The starting design was a minibinder of three helices, modelled against an excisionase-family DNA binding domain-containing protein from Trichlorobacter thiogenes.

Target sequence: MVFKKCEFVTIPMVANRLGVVPSTVKKLIADGKLTAFRFGFSKRSYILKADVERISTCEEESDDEIDNRQ

Starting design: SMLDFLERELENIYSELARLAEKFRKEELSKREGEELLRYFEMLEEIHEILEDMLEKEKDKRKRKRIRRIIEEIEEKGDEYAEDVASVEVQLNQ

The two are predicted to dock like this:
Amino acid sequence: MVFKKCEFVTIPMVANRLGVVPSTVKKLIADGKLTAFRFGFSKRSYILKADVERISTCEEESDDEIDNRQ
Amino acid sequence: SMLDFLERELENIYSELARLAEKFRKEELSKREGEELLRYFEMLEEIHEILEDMLEKEKDKRKRKRIRRIIEEIEEKGDEYAEDVASVEVQLNQ
């Protein structure tokens, strides 16, 4: 088994990427839409960057279609 | 001296974390060694908790300063390995 380095981002970075406030990111985590990890000695939550990228792409496409219908 | 004992245990933990993290970065870390890395990091967390409890109860200013310095070192060293440990943990649990 070969371990690969994972990329992690913080809640403020996720909020900035998604264009939302950090409390919305915390709600996404609470709702199970994002998985948070805690590591190290800071109590900061970390999210896999790949998961953020996946959600960002899906959310942008949906919002554009809905808003432009009428 | 409890602090002398804990500092010696920390030296061993830091040495093992450094060795195992280096193998991880070279893509040479086995599954067993990954589990070992996680165990050493757990030991680091346990000592950190013991020291925080000691600091909460200690009233001597000089001894409090020493305990705080050791806690700060643990946090600095631990955070140096935090992403490596997290990567290994995620993959072991998949």

Nothing here was measured at the bench: every structure and every effect on binding came from a computational model.

The binder lay across target loops rich in phenylalanine. Near the target's N-terminus, binder F24, L29, V88, Q91 and L92 gathered around target F3, and binder E27 formed a salt bridge with target K4. Binder S87 and Q91 hydrogen-bonded to the target backbone at C6 and K4, respectively. Further along, the binder's third helix covered target F8, F37 and F39, while its second and third helices together held target F41. The binder had an F41 of its own, which rested against target G40.

Each mutant was built from and compared with the parent sequence, meaning the best design up to that point.

## Mutant 1: L92Y

Binder L92, near the end of the third helix, lay against target F3. Replacing it with tyrosine was predicted to diminish binding. The model could not place this mutant reliably, so its contacts are unknown. A rigid, hydroxyl-bearing ring may fit beside F3 less readily than leucine.

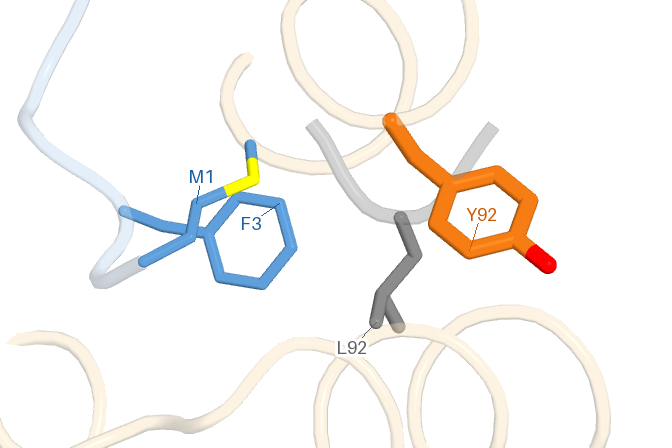
L92Y near target M1 and F3, with the old side chain in gray, the new one in orange and target residues in blue. Each close-up shows one of several predicted models, with close polar atoms joined by dashes; the text counts only contacts that most of the models share.

## Mutant 2: E75Q/D79H

Both substitutions removed an acid from the third helix. Binder E75 had touched target F41, while D79 only grazed target G40, F41 and S42.

The pair was predicted to boost binding greatly. Q75 stayed against target F41, and H79 met the same ring while hydrogen-bonding to target Y46. Binder F41 and E45 reached target F39, and E45 bonded to the backbone of target G40, although binder L44 and I74 left target F41 and binder E83 left target F39. Neutral polar side chains probably suit this aromatic loop better than carboxylates, which are costly to shield from water, but neither substitution was tested alone. E75Q/D79H became the parent sequence.

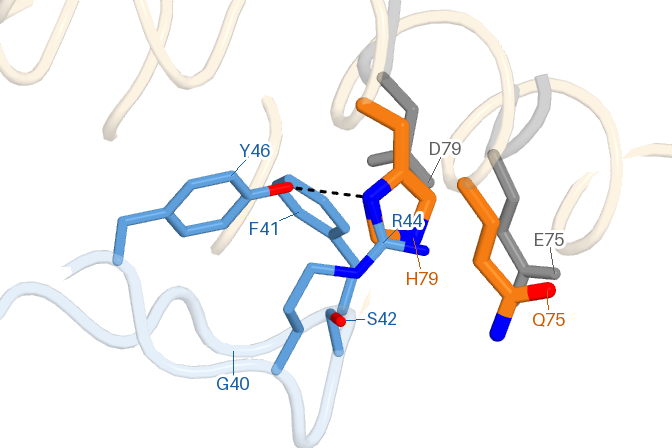
E75Q/D79H beside target G40, F41, S42, R44 and Y46.

## Mutant 3: H48Y/A86I

In the second helix, binder H48 leaned on target F41; in the third, A86 touched target F8 and F37. Enlarging both was predicted to diminish binding sharply, and no dependable complex emerged. Either larger side chain could have crowded the interface, and this mutant alone could not say which.

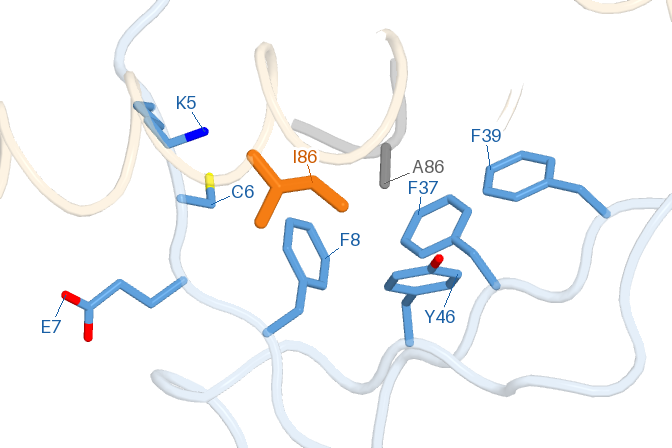
A86I, laid onto the parent's pose, near target F8, F37, F39 and Y46.

## Mutant 4: S87M/Q91M

Binder S87 contacted target C6 and hydrogen-bonded to its backbone. Q91 did the same with target K4 and also touched target F3. With methionine at both positions, predicted binding fell steeply and the binder's placement became uncertain. Methionine is a poor hydrogen-bonding partner, so the target's exposed backbone may have been left unsatisfied.

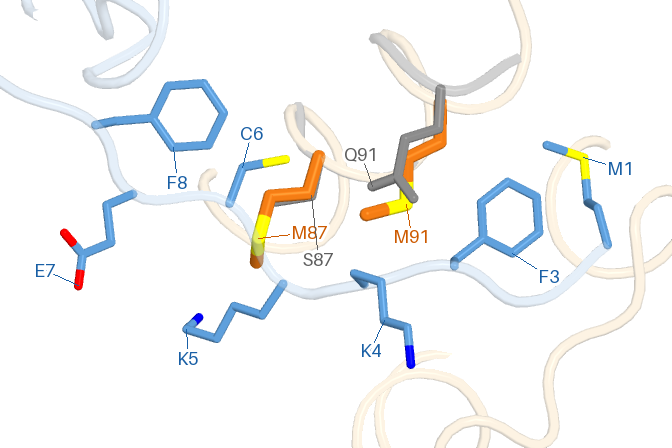
S87M/Q91M, overlaid on the parent's pose, along target F3, K4, K5 and C6.

## Mutant 5: E27M/K31M

Binder E27, in the loop after the first helix, touched target V2 and paired with target K4. K31, in the second helix, rested on target M1. The double substitution was predicted to diminish binding severely, leaving no trustworthy arrangement to inspect. Methionine cannot form the salt bridge, which is a plausible cause, though K31M may have contributed.

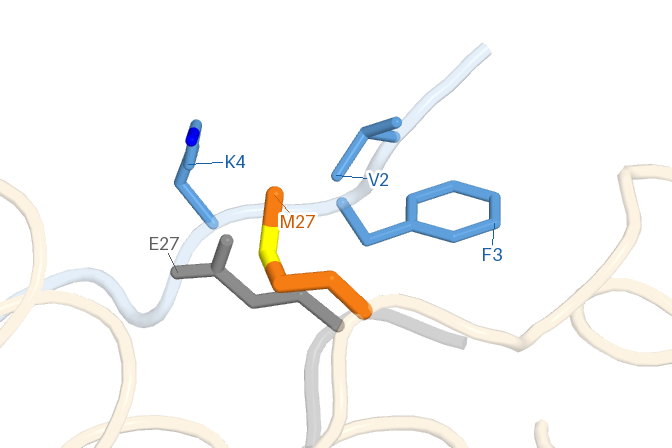
E27M, superimposed on the parent's pose, near target V2, F3 and K4.

## Mutant 6: H48F/V88M

These substitutions altered binder H48, next to target F41, and binder V88, next to target F3. The model predicted much weaker binding.

F48 nevertheless touched target G40 and F41, and M88 still met target F3. Binder S87 gained contact with target K5, but binder R25 also came close to that lysine. Repulsion between the two positive charges may have mattered; the contacts at the substituted positions did not explain the loss.

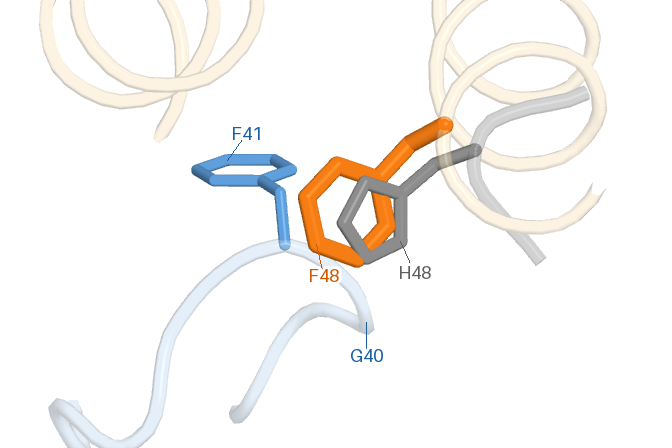
H48F beside target G40 and F41.

## Mutant 7: H79F/S87V

Binder H79 lay against target F41 and hydrogen-bonded to target Y46, while S87 bonded to the backbone of target C6. Making both hydrophobic was predicted to diminish binding markedly, and the model settled on no convincing complex. Neither new side chain can make its predecessor's hydrogen bond, suggesting that at least one of these positions benefits from a polar group.

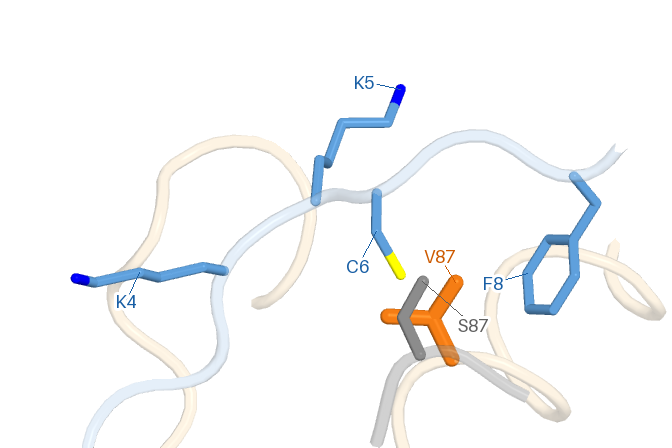
S87V near target K4, K5, C6 and F8.

## Mutant 8: H79L/V88M

Here leucine replaced binder H79, the partner of target F41 and Y46, and methionine replaced V88 beside target F3. A large drop in binding was predicted.

L79 only skimmed target F41, S42, R44 and Y46. M88 kept its contact with target F3, but the salt bridge from binder E27 to target K4 disappeared. Leucine probably could not reproduce histidine's flat, polar fit. However, V88M was also present in mutant 6, so it could have been a liability in both.

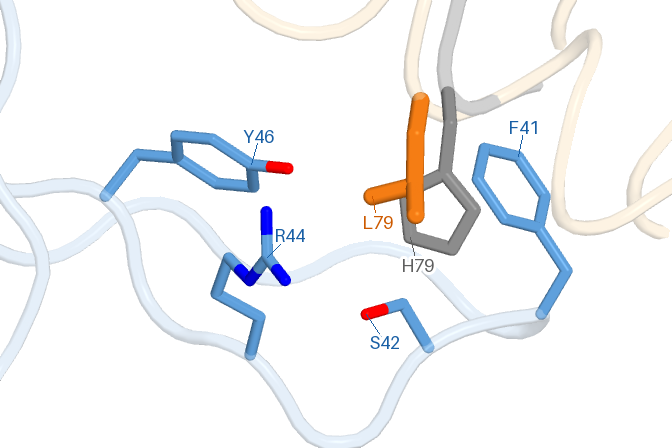
H79L among target F41, S42, R44 and Y46.

## Mutant 9: E27K/E83W

Binder E27 supplied the salt bridge to target K4 and touched target V2, and E83 lay against target F8 and Y46. Together, the substitutions were predicted to diminish binding substantially.

K27 retained only a faint contact with target V2. W83 covered target F8, F39 and Y46, and binder A86 reached F39, but binder F41 and E45 lost that ring. At target F41, binder L44 and I74 returned while H79 withdrew. Reversing the charge beside K4 was probably unfavorable, and the bulky tryptophan may have displaced its neighbors.

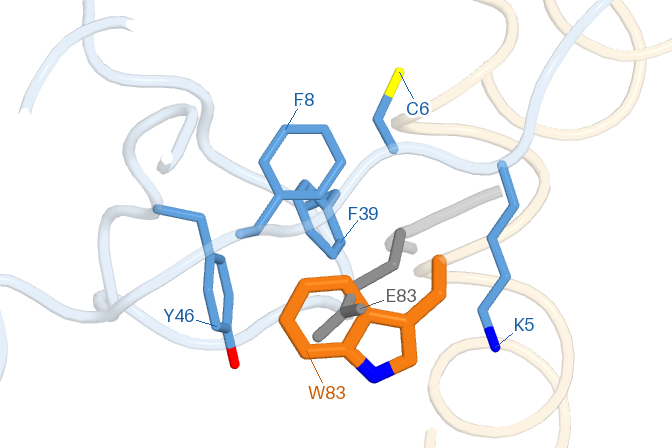
E83W near target F8, F39 and Y46.

## Mutant 10: Q91H/L92R

Binder Q91 and L92 both touched target F3, and Q91 also contacted target K4 and bonded to its backbone. Predicted binding was far weaker for this mutant, whose position on the target could not be established. Histidine may have missed the backbone bond, and arginine would have brought a positive charge to a hydrophobic spot near target lysines.

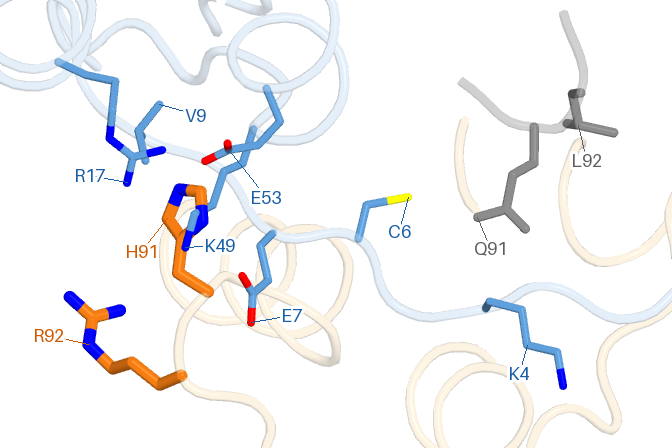
Q91H/L92R, laid onto the parent's pose, with target K4, C6, E7, V9, R17, K49 and E53.

## Mutant 11: L29K

Binder L29, in the loop between the first two helices, nestled against target F3. Lysine here was enough to diminish predicted binding drastically, and no reliable binding mode remained. Because the substitution stood alone, it pointed directly to this position, where a charged side chain probably could not replace leucine's hydrophobic cover for F3.

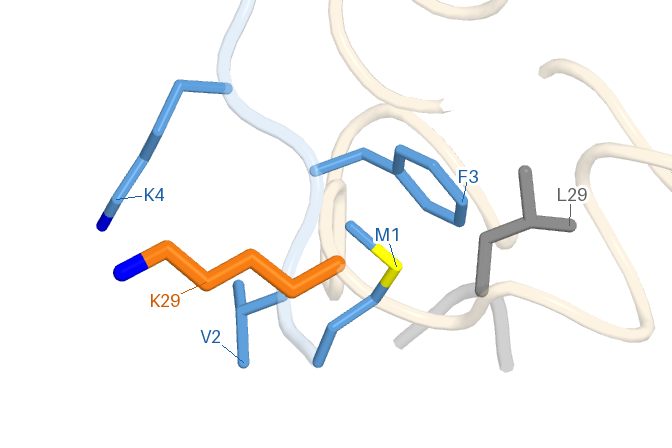
L29K, overlaid on the parent's pose, near target M1, V2, F3 and K4.

## Mutant 12: F41H/E83D

The binder's F41 touched target F39 and F41, while binder E83 touched target F8 and Y46. Shrinking both was predicted to diminish binding considerably.

H41 made no lasting contact with the target, and D83 merely brushed target K5, F8 and F39. Binder E45 lost target F39 and its bond to the G40 backbone, and H79 lost target F41. New contacts from binder L44, I74 and A86 evidently did not compensate. Histidine may have been too polar for the phenylalanine cluster, and aspartate too short to reach Y46.

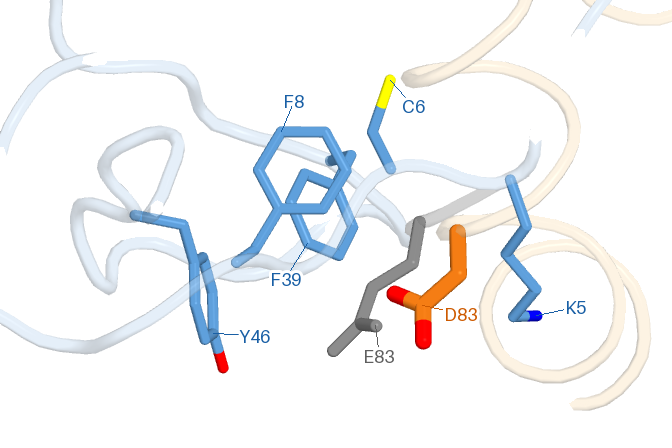
E83D near target K5, F8, F39 and Y46.

## Mutant 13: K31Y/V85G

In the parent sequence, binder K31 contacted target M1 and V85 contacted target F39. This combination, too, was predicted to bind much more weakly.

Y31 hovered at the edge of target M1 and F3, and G85 scarcely reached target F39. Binder E45 and H79 lost the same contacts as in mutant 12, and L44, I74 and A86 again gained some. Glycine removes a hydrophobic side chain and tends to destabilize helices, which could account for the shift, although K31Y may share responsibility.

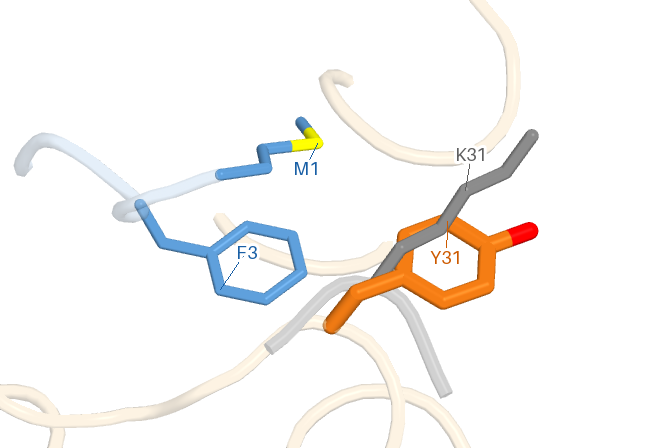
K31Y near target M1 and F3.

## Mutant 14: I70L

Binder I70, in the third helix, had no persistent contact with the target. Exchanging it for leucine was predicted to diminish binding strongly. L70 stayed clear of the target as well, so the contacts offered no explanation. A change in the binder's internal packing is one possibility.

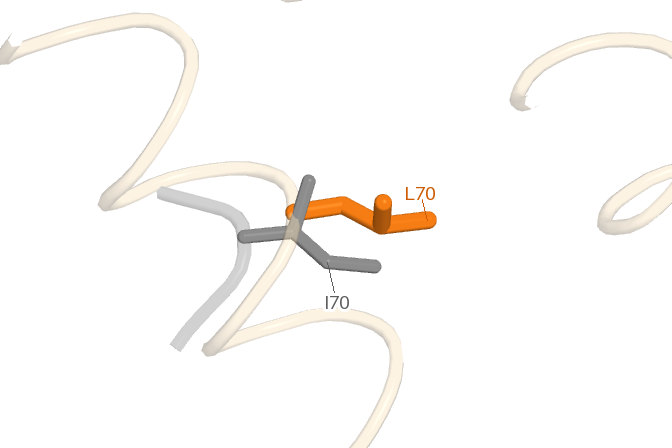
I70L, with no target residue close enough to be drawn.

## Mutant 15: F24K/A86N

Binder F24, in the first helix, spanned target F3, K4 and K5, while A86 faced target F8 and F37. The model predicted a major loss of binding and could not dock the mutant convincingly. Lysine would have put a positive charge beside two target lysines, and asparagine a polar amide among phenylalanines. Either could have been responsible.

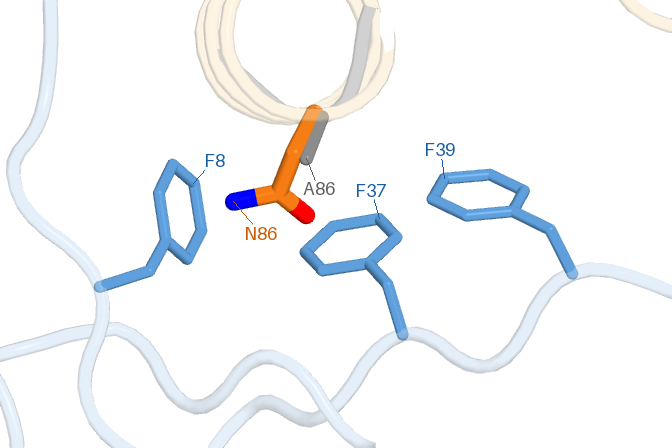
A86N, superimposed on the parent's pose, near target F8, F37 and F39.

## Mutant 16: A86I

Binder A86, the small side chain facing target F8 and F37, was now changed to isoleucine on its own. This substitution was predicted to boost binding.

I86 kept both partners and added target F39 and Y46, apparently filling an aromatic hollow that alanine left partly empty. Binder H48 gained target G40 and H79 gained target S42. In exchange, binder V85 left target F39, and the hydrogen bonds from binder E45 to target G40 and from H79 to target Y46 were lost. The predicted loss in mutant 3 therefore probably came from H48Y or from the combination. A86I was carried forward.

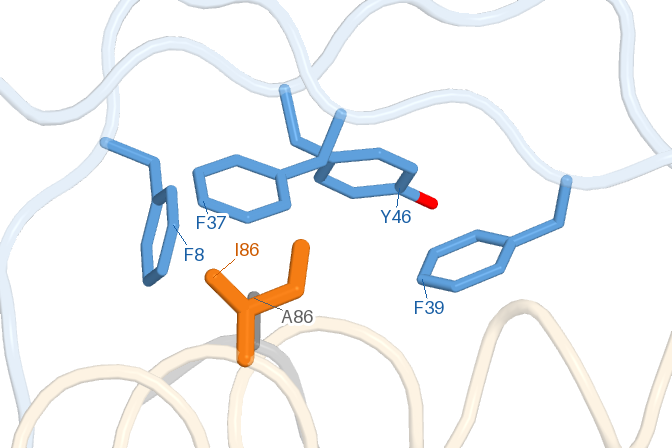
A86I among target F8, F37, F39 and Y46.

## The resulting design

The best design overall was E75Q/D79H/A86I, predicted to bind far better than the starting design and modelled with a confident interface. In it, binder Q75 hydrogen-bonded to the backbone of target F41, and H79 bonded to target S42 while touching target F41 and R44.

Final sequence: SMLDFLERELENIYSELARLAEKFRKEELSKREGEELLRYFEMLEEIHEILEDMLEKEKDKRKRKRIRRIIEEIQEKGHEYAEDVISVEVQLNQ

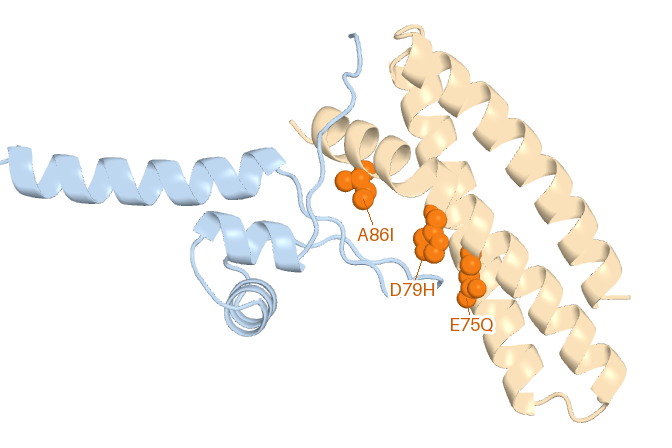
The whole final complex, with the target in pale blue, the binder in pale orange and the side chains that differ from the start as orange spheres.

## What the predictions favor

Around target F3, the predictions favored hydrophobic cover from binder F24, L29, V88 and L92, with single substitutions supporting leucine at 29 and 92. Beside that patch, they favored an acid at binder position 27 for target K4, and S87 and Q91 as hydrogen-bonding partners for the target backbone.

The hollow formed by target F8, F37, F39 and Y46 was best served by a branched hydrophobic side chain, isoleucine, at binder position 86, with E83 kept at its rim. For the target loop from F39 to S42, the preferred binder combined F41 and H48 with the neutral polar pair Q75 and H79.

The changes to avoid, according to the model, were positive charge near target F3, K4 and K5, hydrophobic replacements for the hydrogen-bonding residues, and larger rings at binder positions 48 and 92. Much of this evidence came from paired substitutions and is less certain for any one position. Even a conservative change away from the interface, I70L, carried a large predicted cost.